Client: My target is a YbjN domain-containing protein from Intrasporangiaceae: MLEGYLADAGIEWEPGARSGEYVLTLPGEKKLKTVASLVAGESSLSVSAFVIRNPDENHETFYRYLLRKNLRLPGLAYAIDTAGDVYVTGRLPADGVDAAYLDQLLGALLDAADTHFNELLAIGFRTSMQKEWDWRVSRGESLRNLEAFRHLLDGRSAADA

The starting minibinder is: SLKKRAKREYEELKKEYAETEKRLEEVKEKAKKDNTEENKKEIERLIERALFLYLEILGTAGR

Co-folded model of the target and the binder:
């Protein structure tokens, strides 16, 4: 049933390391690819998607942002693993799972993993983003069509802004 | 697992980033000798691509 759904939806997948695990590749808008896991257990369906690695800085602001977003995630939550990498995850009853349910679930999972990626970068990796921008400018590689990147870095004039 | 797949994606992104940077430098050198509109547009596309790859790499795995 799950494999049939994935085939019908045109979703690329490979077997994972755990029994019943499907590792999916989902296309996104902010990230080129989002990697997700579905684990079909005896009584539950476990889902998880990688969002972003452990931030370099601003951990309190970063985590507050994620906790606020959790208030609006139906059946899912942002979480960190032991390495501090961010996932969005959920464990749902296996009863009544059909194609419409899976469509809705994977759409929510992908949206949660992709939509806020650039904002999370700007909070947790601001210093690296600023250094990359400055390096590009020093090489004459500043592009007008990337002003959205520059806008994420607004306020860089203060060292601890 | 997600971690193993994420590491594989990170390595692929790094390779593509390095290739994009190498090609950017090649087209920049070509443009110094022959400053066509085609070369200017290719430089812009390569810079845009390099920045998008940088953002993905930055958020996918540590250095």
């Amino acid at each position: 049933m799950l494999e049939g759904y994935l085939a019908d939806a045109g979703i690329e997948w490979e077997p994972g390391a755990r029994s019943g695990e499907y590792v999916l590749t989902l296309p996104g808008e902010k990230k080129l690819k989002t990697v997700a896991s579905l684990v079909a257990g005896e009584s539950s369906l476990s889902v998880s998607a990688f969002v972003i690695r452990n931030p370099d800085e601003n951990h309190e602001t970063f985590y507050r942002y994620l906790l606020r977003k959790n208030l609006r995630l139906p059946g899912l939550a942002y979480a960190i693993d032991t390495a501090g990498d961010v996932y969005v995850t959920g464990r749902l009853p296996a009863d009544g799972v059909d194609a419409a349910y899976l469509d809705q679930l994977l759409g929510a999972l992908l949206d949660a993993a992709d939509t806020h990626f650039n904002e999370l970068l700007a909070i947790g990796f601001r210093t690296s983003m600023q250094k990359e921008w400055d390096w590009r400018v020093s090489r004459g590689e500043s592009l007008r069509n990337l002003e959205a990147f520059r806008h994420l870095l607004d306020g860089r004039s203060a060292a601890d802004a | 697992s997600l971690k193993k797949r994420a590491k594989r994606e990170y390595e692929e992104l790094k390779k593509e980033y390095a290739e994009t940077e190498k090609r950017l430098e090649e087209v920049k050198e070509k443009a110094k000798k022959d400053n066509t509109e085609e070369n200017k547009k290719e430089i812009e596309r390569l810079i845009e691509r390099a920045l998008f790859l940088y953002l993905e790499i930055l958020g996918t795995a540590g250095r």

What does the site look like?

Consultant: The binder's first helix lies against target strands bearing V35 and F50, then runs toward the charged target residues R136, R139 and E141. Its second helix meets the target's K30–L32 loop and a helical surface including L121, F125 and F149. Every structure and binding effect here is computed, and none is measured.

Client: How does L58H affect the bound state?

Consultant: It is predicted to be greatly destabilised, so the start remains our reference. Binder L58, in the second helix, rests against target L121, F125 and S128, and its backbone hydrogen-bonds to target R53. Histidine yields no reliable pose, perhaps because a polar ring suits this largely hydrophobic patch poorly.

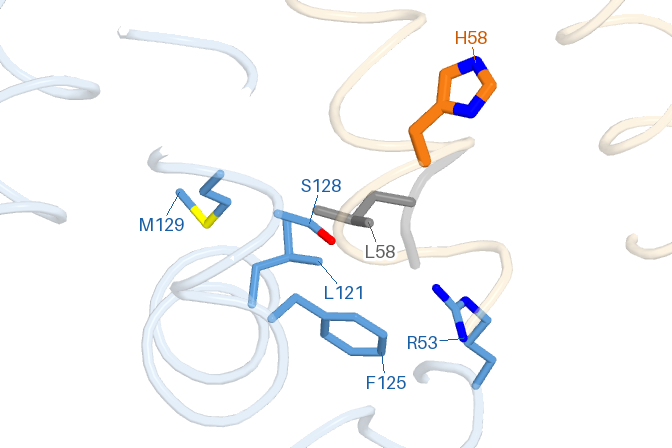
L58H overlaid on the reference pose near target L121, F125 and S128, with the old side chain gray, the new one orange and target residues blue. In every panel, a dashed line is a polar contact in that particular model; only those that persist from model to model count as bonds in the text.

Client: How does binding shift, if at all, with L24K?

Consultant: Predicted binding shifts upward, and this variant becomes the reference. The first-helix leucine only grazes target R136, R139 and E141. Lysine forms a salt bridge with E141, which may outweigh its proximity to R136 and the loss of binder E21's bridge to R139.

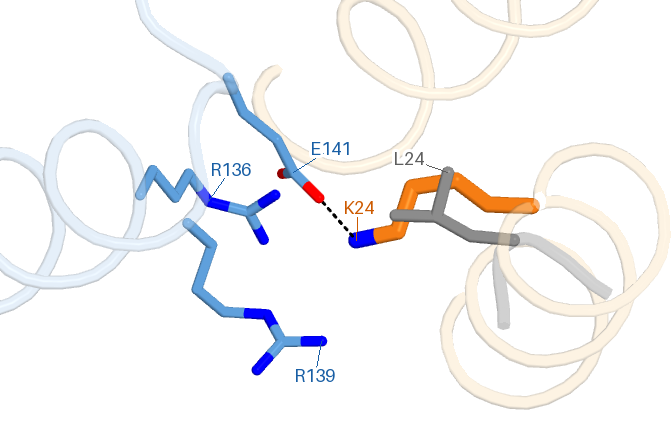
L24K beside target R136, R139 and E141.

Client: Would dropping E56N from the panel mean missing a better binder?

Consultant: On this reference, no: predicted binding is about the same, so E56 stays. This second-helix glutamate hydrogen-bonds to the target backbone at L32 and K33. Asparagine bonds at K30 and L32, apparently an even trade.

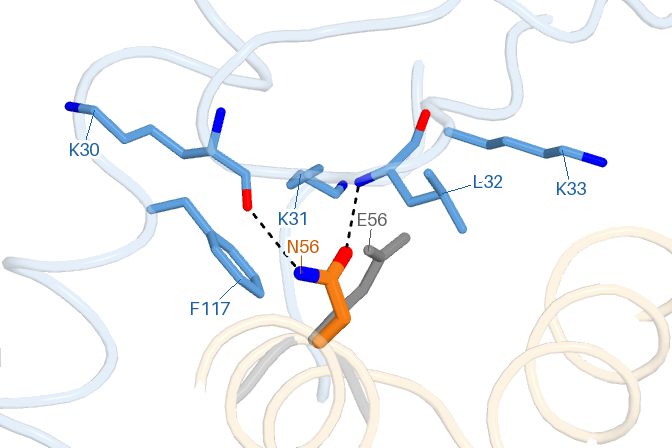
E56N beside target K30, K31, L32 and K33.

Client: Is binding enhanced by L58Y?

Consultant: No, it is predicted to be sharply diminished. Leucine's fit against target L121 and F125 gives way to no dependable pose. Tyrosine may be too bulky here.

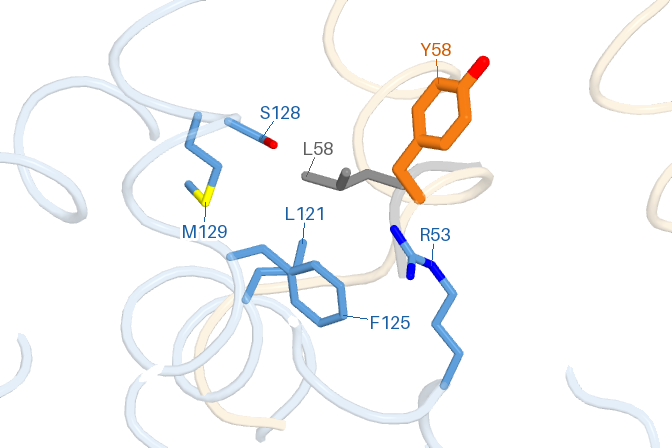
L58Y overlaid on the reference pose near target L121, F125 and S128.

Client: Evaluate E21D: better, worse or equivalent?

Consultant: A worse binder, by prediction. E21 in the first helix forms a salt bridge with target R136. Aspartate keeps the charge but holds no lasting contact, probably because it is one carbon shorter.

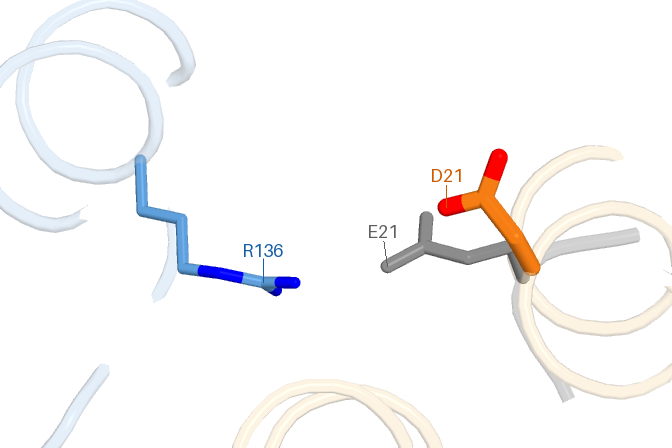
E21D beside target R136.

Client: What does L58A do to the bound state?

Consultant: It is expected to destabilise it severely, and no trustworthy pose emerges. A methyl group presumably cannot replace leucine's packing against target L121 and F125, so excess bulk is not the only hazard.

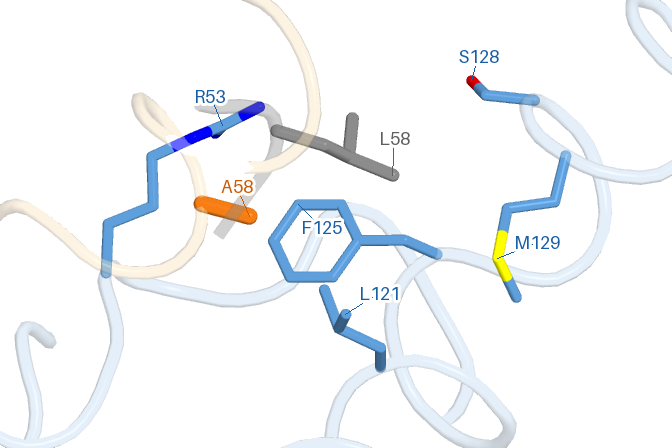
L58A beside target L121, F125 and S128.

Client: Does binding shift with A6V?

Consultant: It shifts upward in the prediction, and A6V joins the reference. Alanine in the first helix touches target V35, while valine also reaches F50, plausibly burying more of the hydrophobic strand surface.

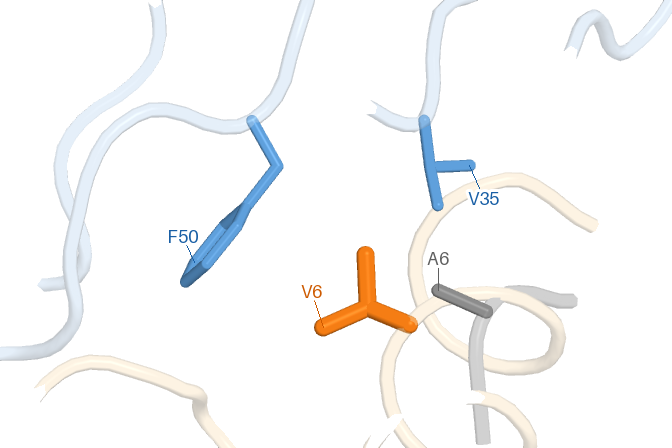
A6V beside target V35 and F50.

Client: Would I miss a better binder by skipping the reversal, K24L?

Consultant: No, predicted binding is about the same, and K24 stays. Leucine gives up the bridge to target E141 but removes a positive charge near R136 and R139. These may cancel, though the contacts don't explain why lysine's earlier advantage disappears.

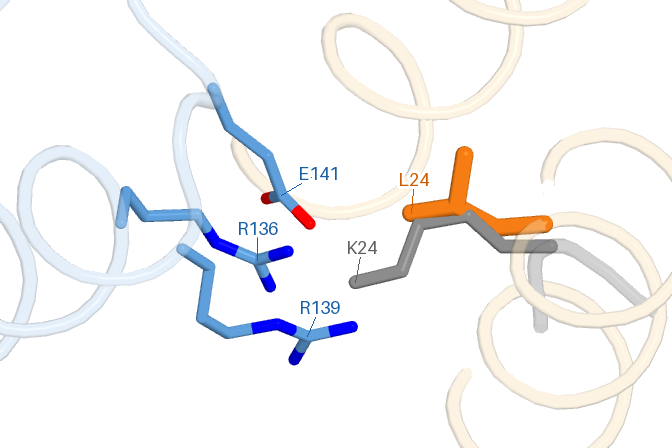
K24L beside target R136, R139 and E141.

Client: Does L55A enhance binding?

Consultant: No, computed binding is essentially unaltered, so L55 remains. This second-helix leucine nestles against target L121, M129 and F149, whereas alanine just brushes F117 and L121. The contacts leave that tolerance unexplained.

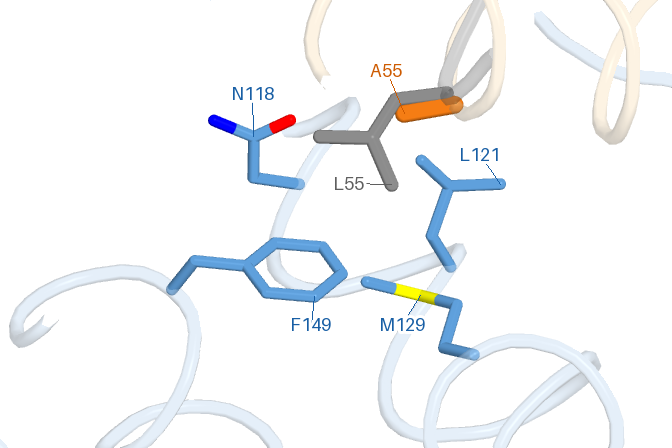
L55A beside target L121, M129 and F149.

Client: Evaluate E56N on the current reference: better, worse or equivalent?

Consultant: Better, as modelled, and it is carried forward. Asparagine again bonds to the backbone of target K30 and L32. This time binder L13 also settles against L32 and binder E9 against K33, although binder R5 loses its salt bridges. The reference now includes V6, so the benefit seems to depend on context.

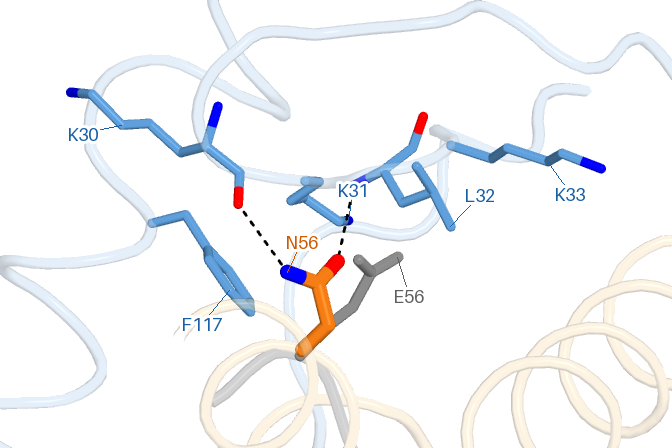
E56N beside target K30, K31, L32 and K33.

Client: How would you characterise the bound state with L2S?

Consultant: About unaltered in the prediction, so L2 stays. At the start of the first helix, leucine covers target V35, A36, S37, S48 and Y87, while serine touches only V23. Binder R5 regains bridges to target E12 and E14, which may compensate.

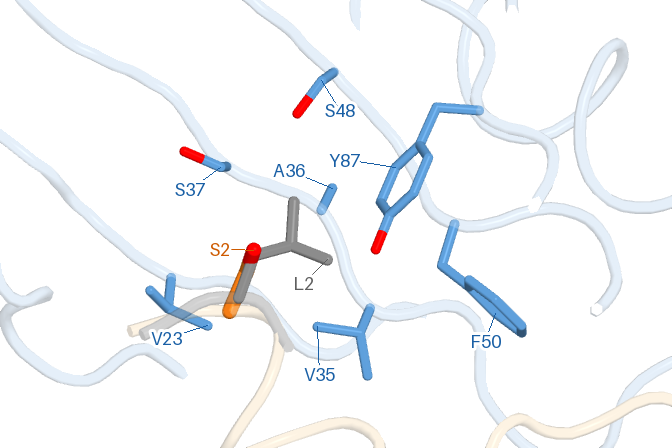
L2S beside target V23, V35, S37 and Y87.

Client: Which way, if any, does I47E move binding?

Consultant: Predicted binding hardly moves, and the reference stands. Both side chains lie against target E141 from the second helix. Glutamate adds a hydrogen bond to the backbone of target S142, possibly offset by repulsion from E141.

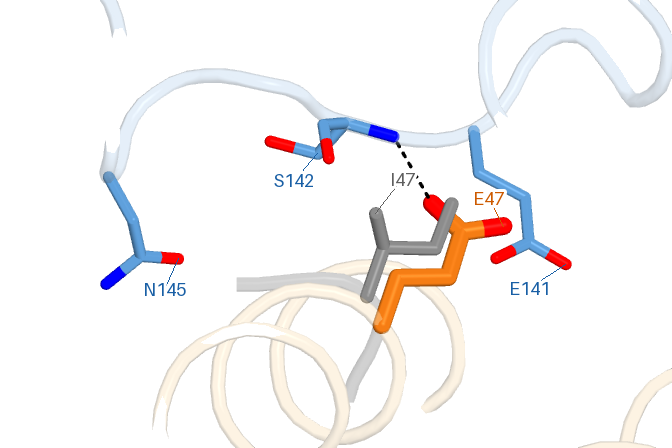
I47E beside target E141, S142 and N145.

Client: Would leaving out G59Q cost me a better binder?

Consultant: No, drop it; predicted binding declines steeply. G59 in the second helix makes a backbone-to-backbone hydrogen bond with target R53. Glutamine keeps it and adds contacts with target I52 and F117, but binder L13, F52 and N56 each lose a contact with the K30–L32 loop. A side chain here may wedge that loop away.

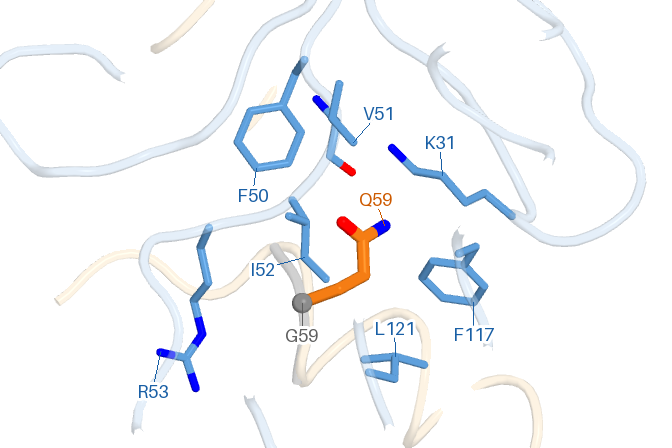
G59Q beside target K31, I52, R53 and F117.

Client: Is binding enhanced by F52K?

Consultant: No, it is predicted to be essentially unchanged, so F52 stays. This second-helix ring leans on target K30 and L32. Lysine keeps the L32 contact and hydrogen-bonds to the backbone of target E29, suggesting the loop accepts either chemistry.

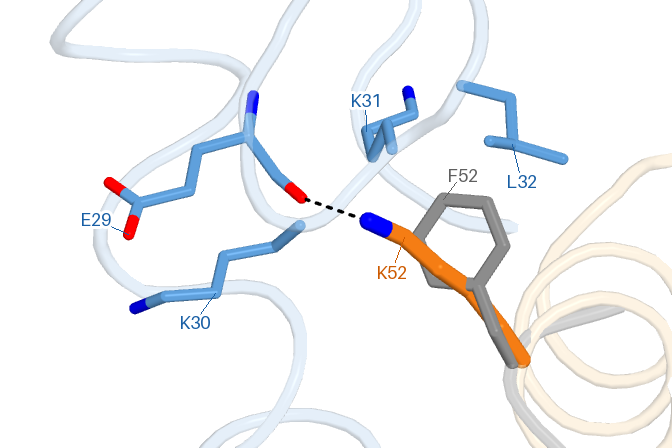
F52K beside target E29, K30 and L32.

Client: Is K3R better, worse or equivalent?

Consultant: Equivalent in predicted binding, so K3 remains. This first-helix lysine pairs with target D81. Arginine also reaches D85, but an extra salt bridge may gain little when it competes with water.

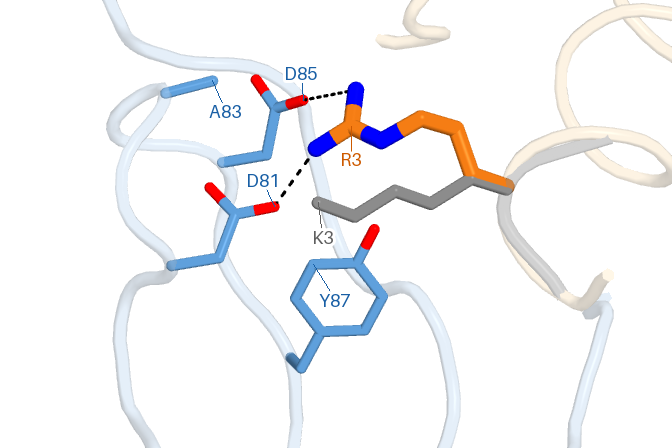
K3R beside target D81 and D85.

Client: What is the impact of L58F on the bound state?

Consultant: It is strongly destabilised in the prediction. Phenylalanine retains leucine's contacts with target R53, F125 and S128 but loses L121, and binder Y54 loses its hydrogen bond to S128. Hydrophobicity alone seems insufficient without leucine's shape.

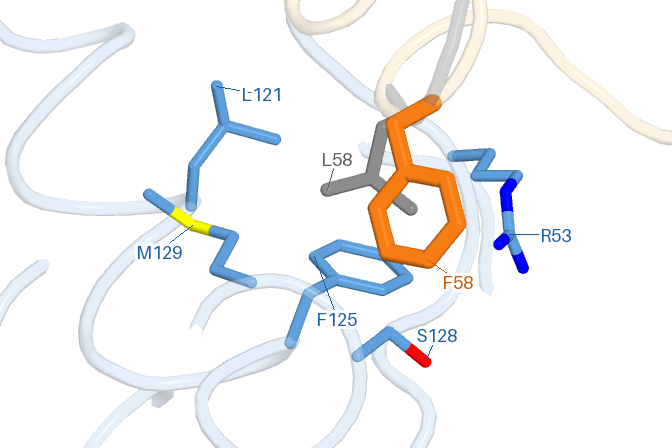
L58F beside target R53, L121, F125 and S128.

Client: Which design ranks highest overall?

Consultant: A6V+L24K+E56N, with a confidently modelled interface and far better predicted binding than the start: SLKKRVKREYEELKKEYAETEKRKEEVKEKAKKDNTEENKKEIERLIERALFLYLNILGTAGR

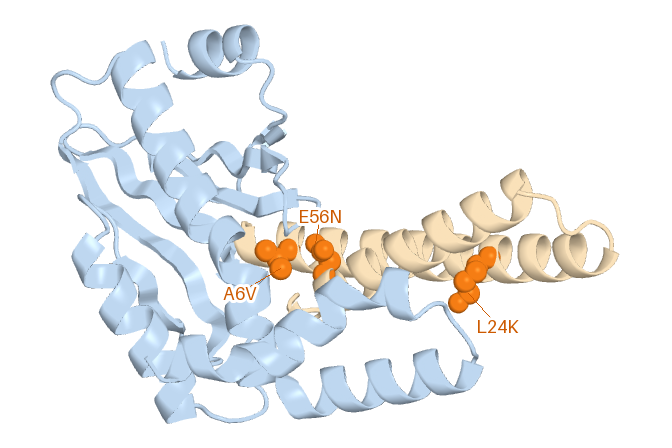
The final complex, with the target pale blue, the binder pale orange and the side chains of A6V+L24K+E56N as orange spheres.

Client: So what does this target want from a binder?

Consultant: The predictions chiefly favor leucine at binder position 58, against target L121 and F125, and glycine at 59, beside target R53. They also favor valine at 6 for target V35 and F50, and glutamate at 21 to reach target R136. Lysine at 24 near target E141 and asparagine at 56 along the target's loop backbone help in some backgrounds. Positions 2, 3, 47, 52 and 55 each tolerate the one mutation tried. Avoid rings or alanine at 58, glutamine at 59 and a shorter acid at 21.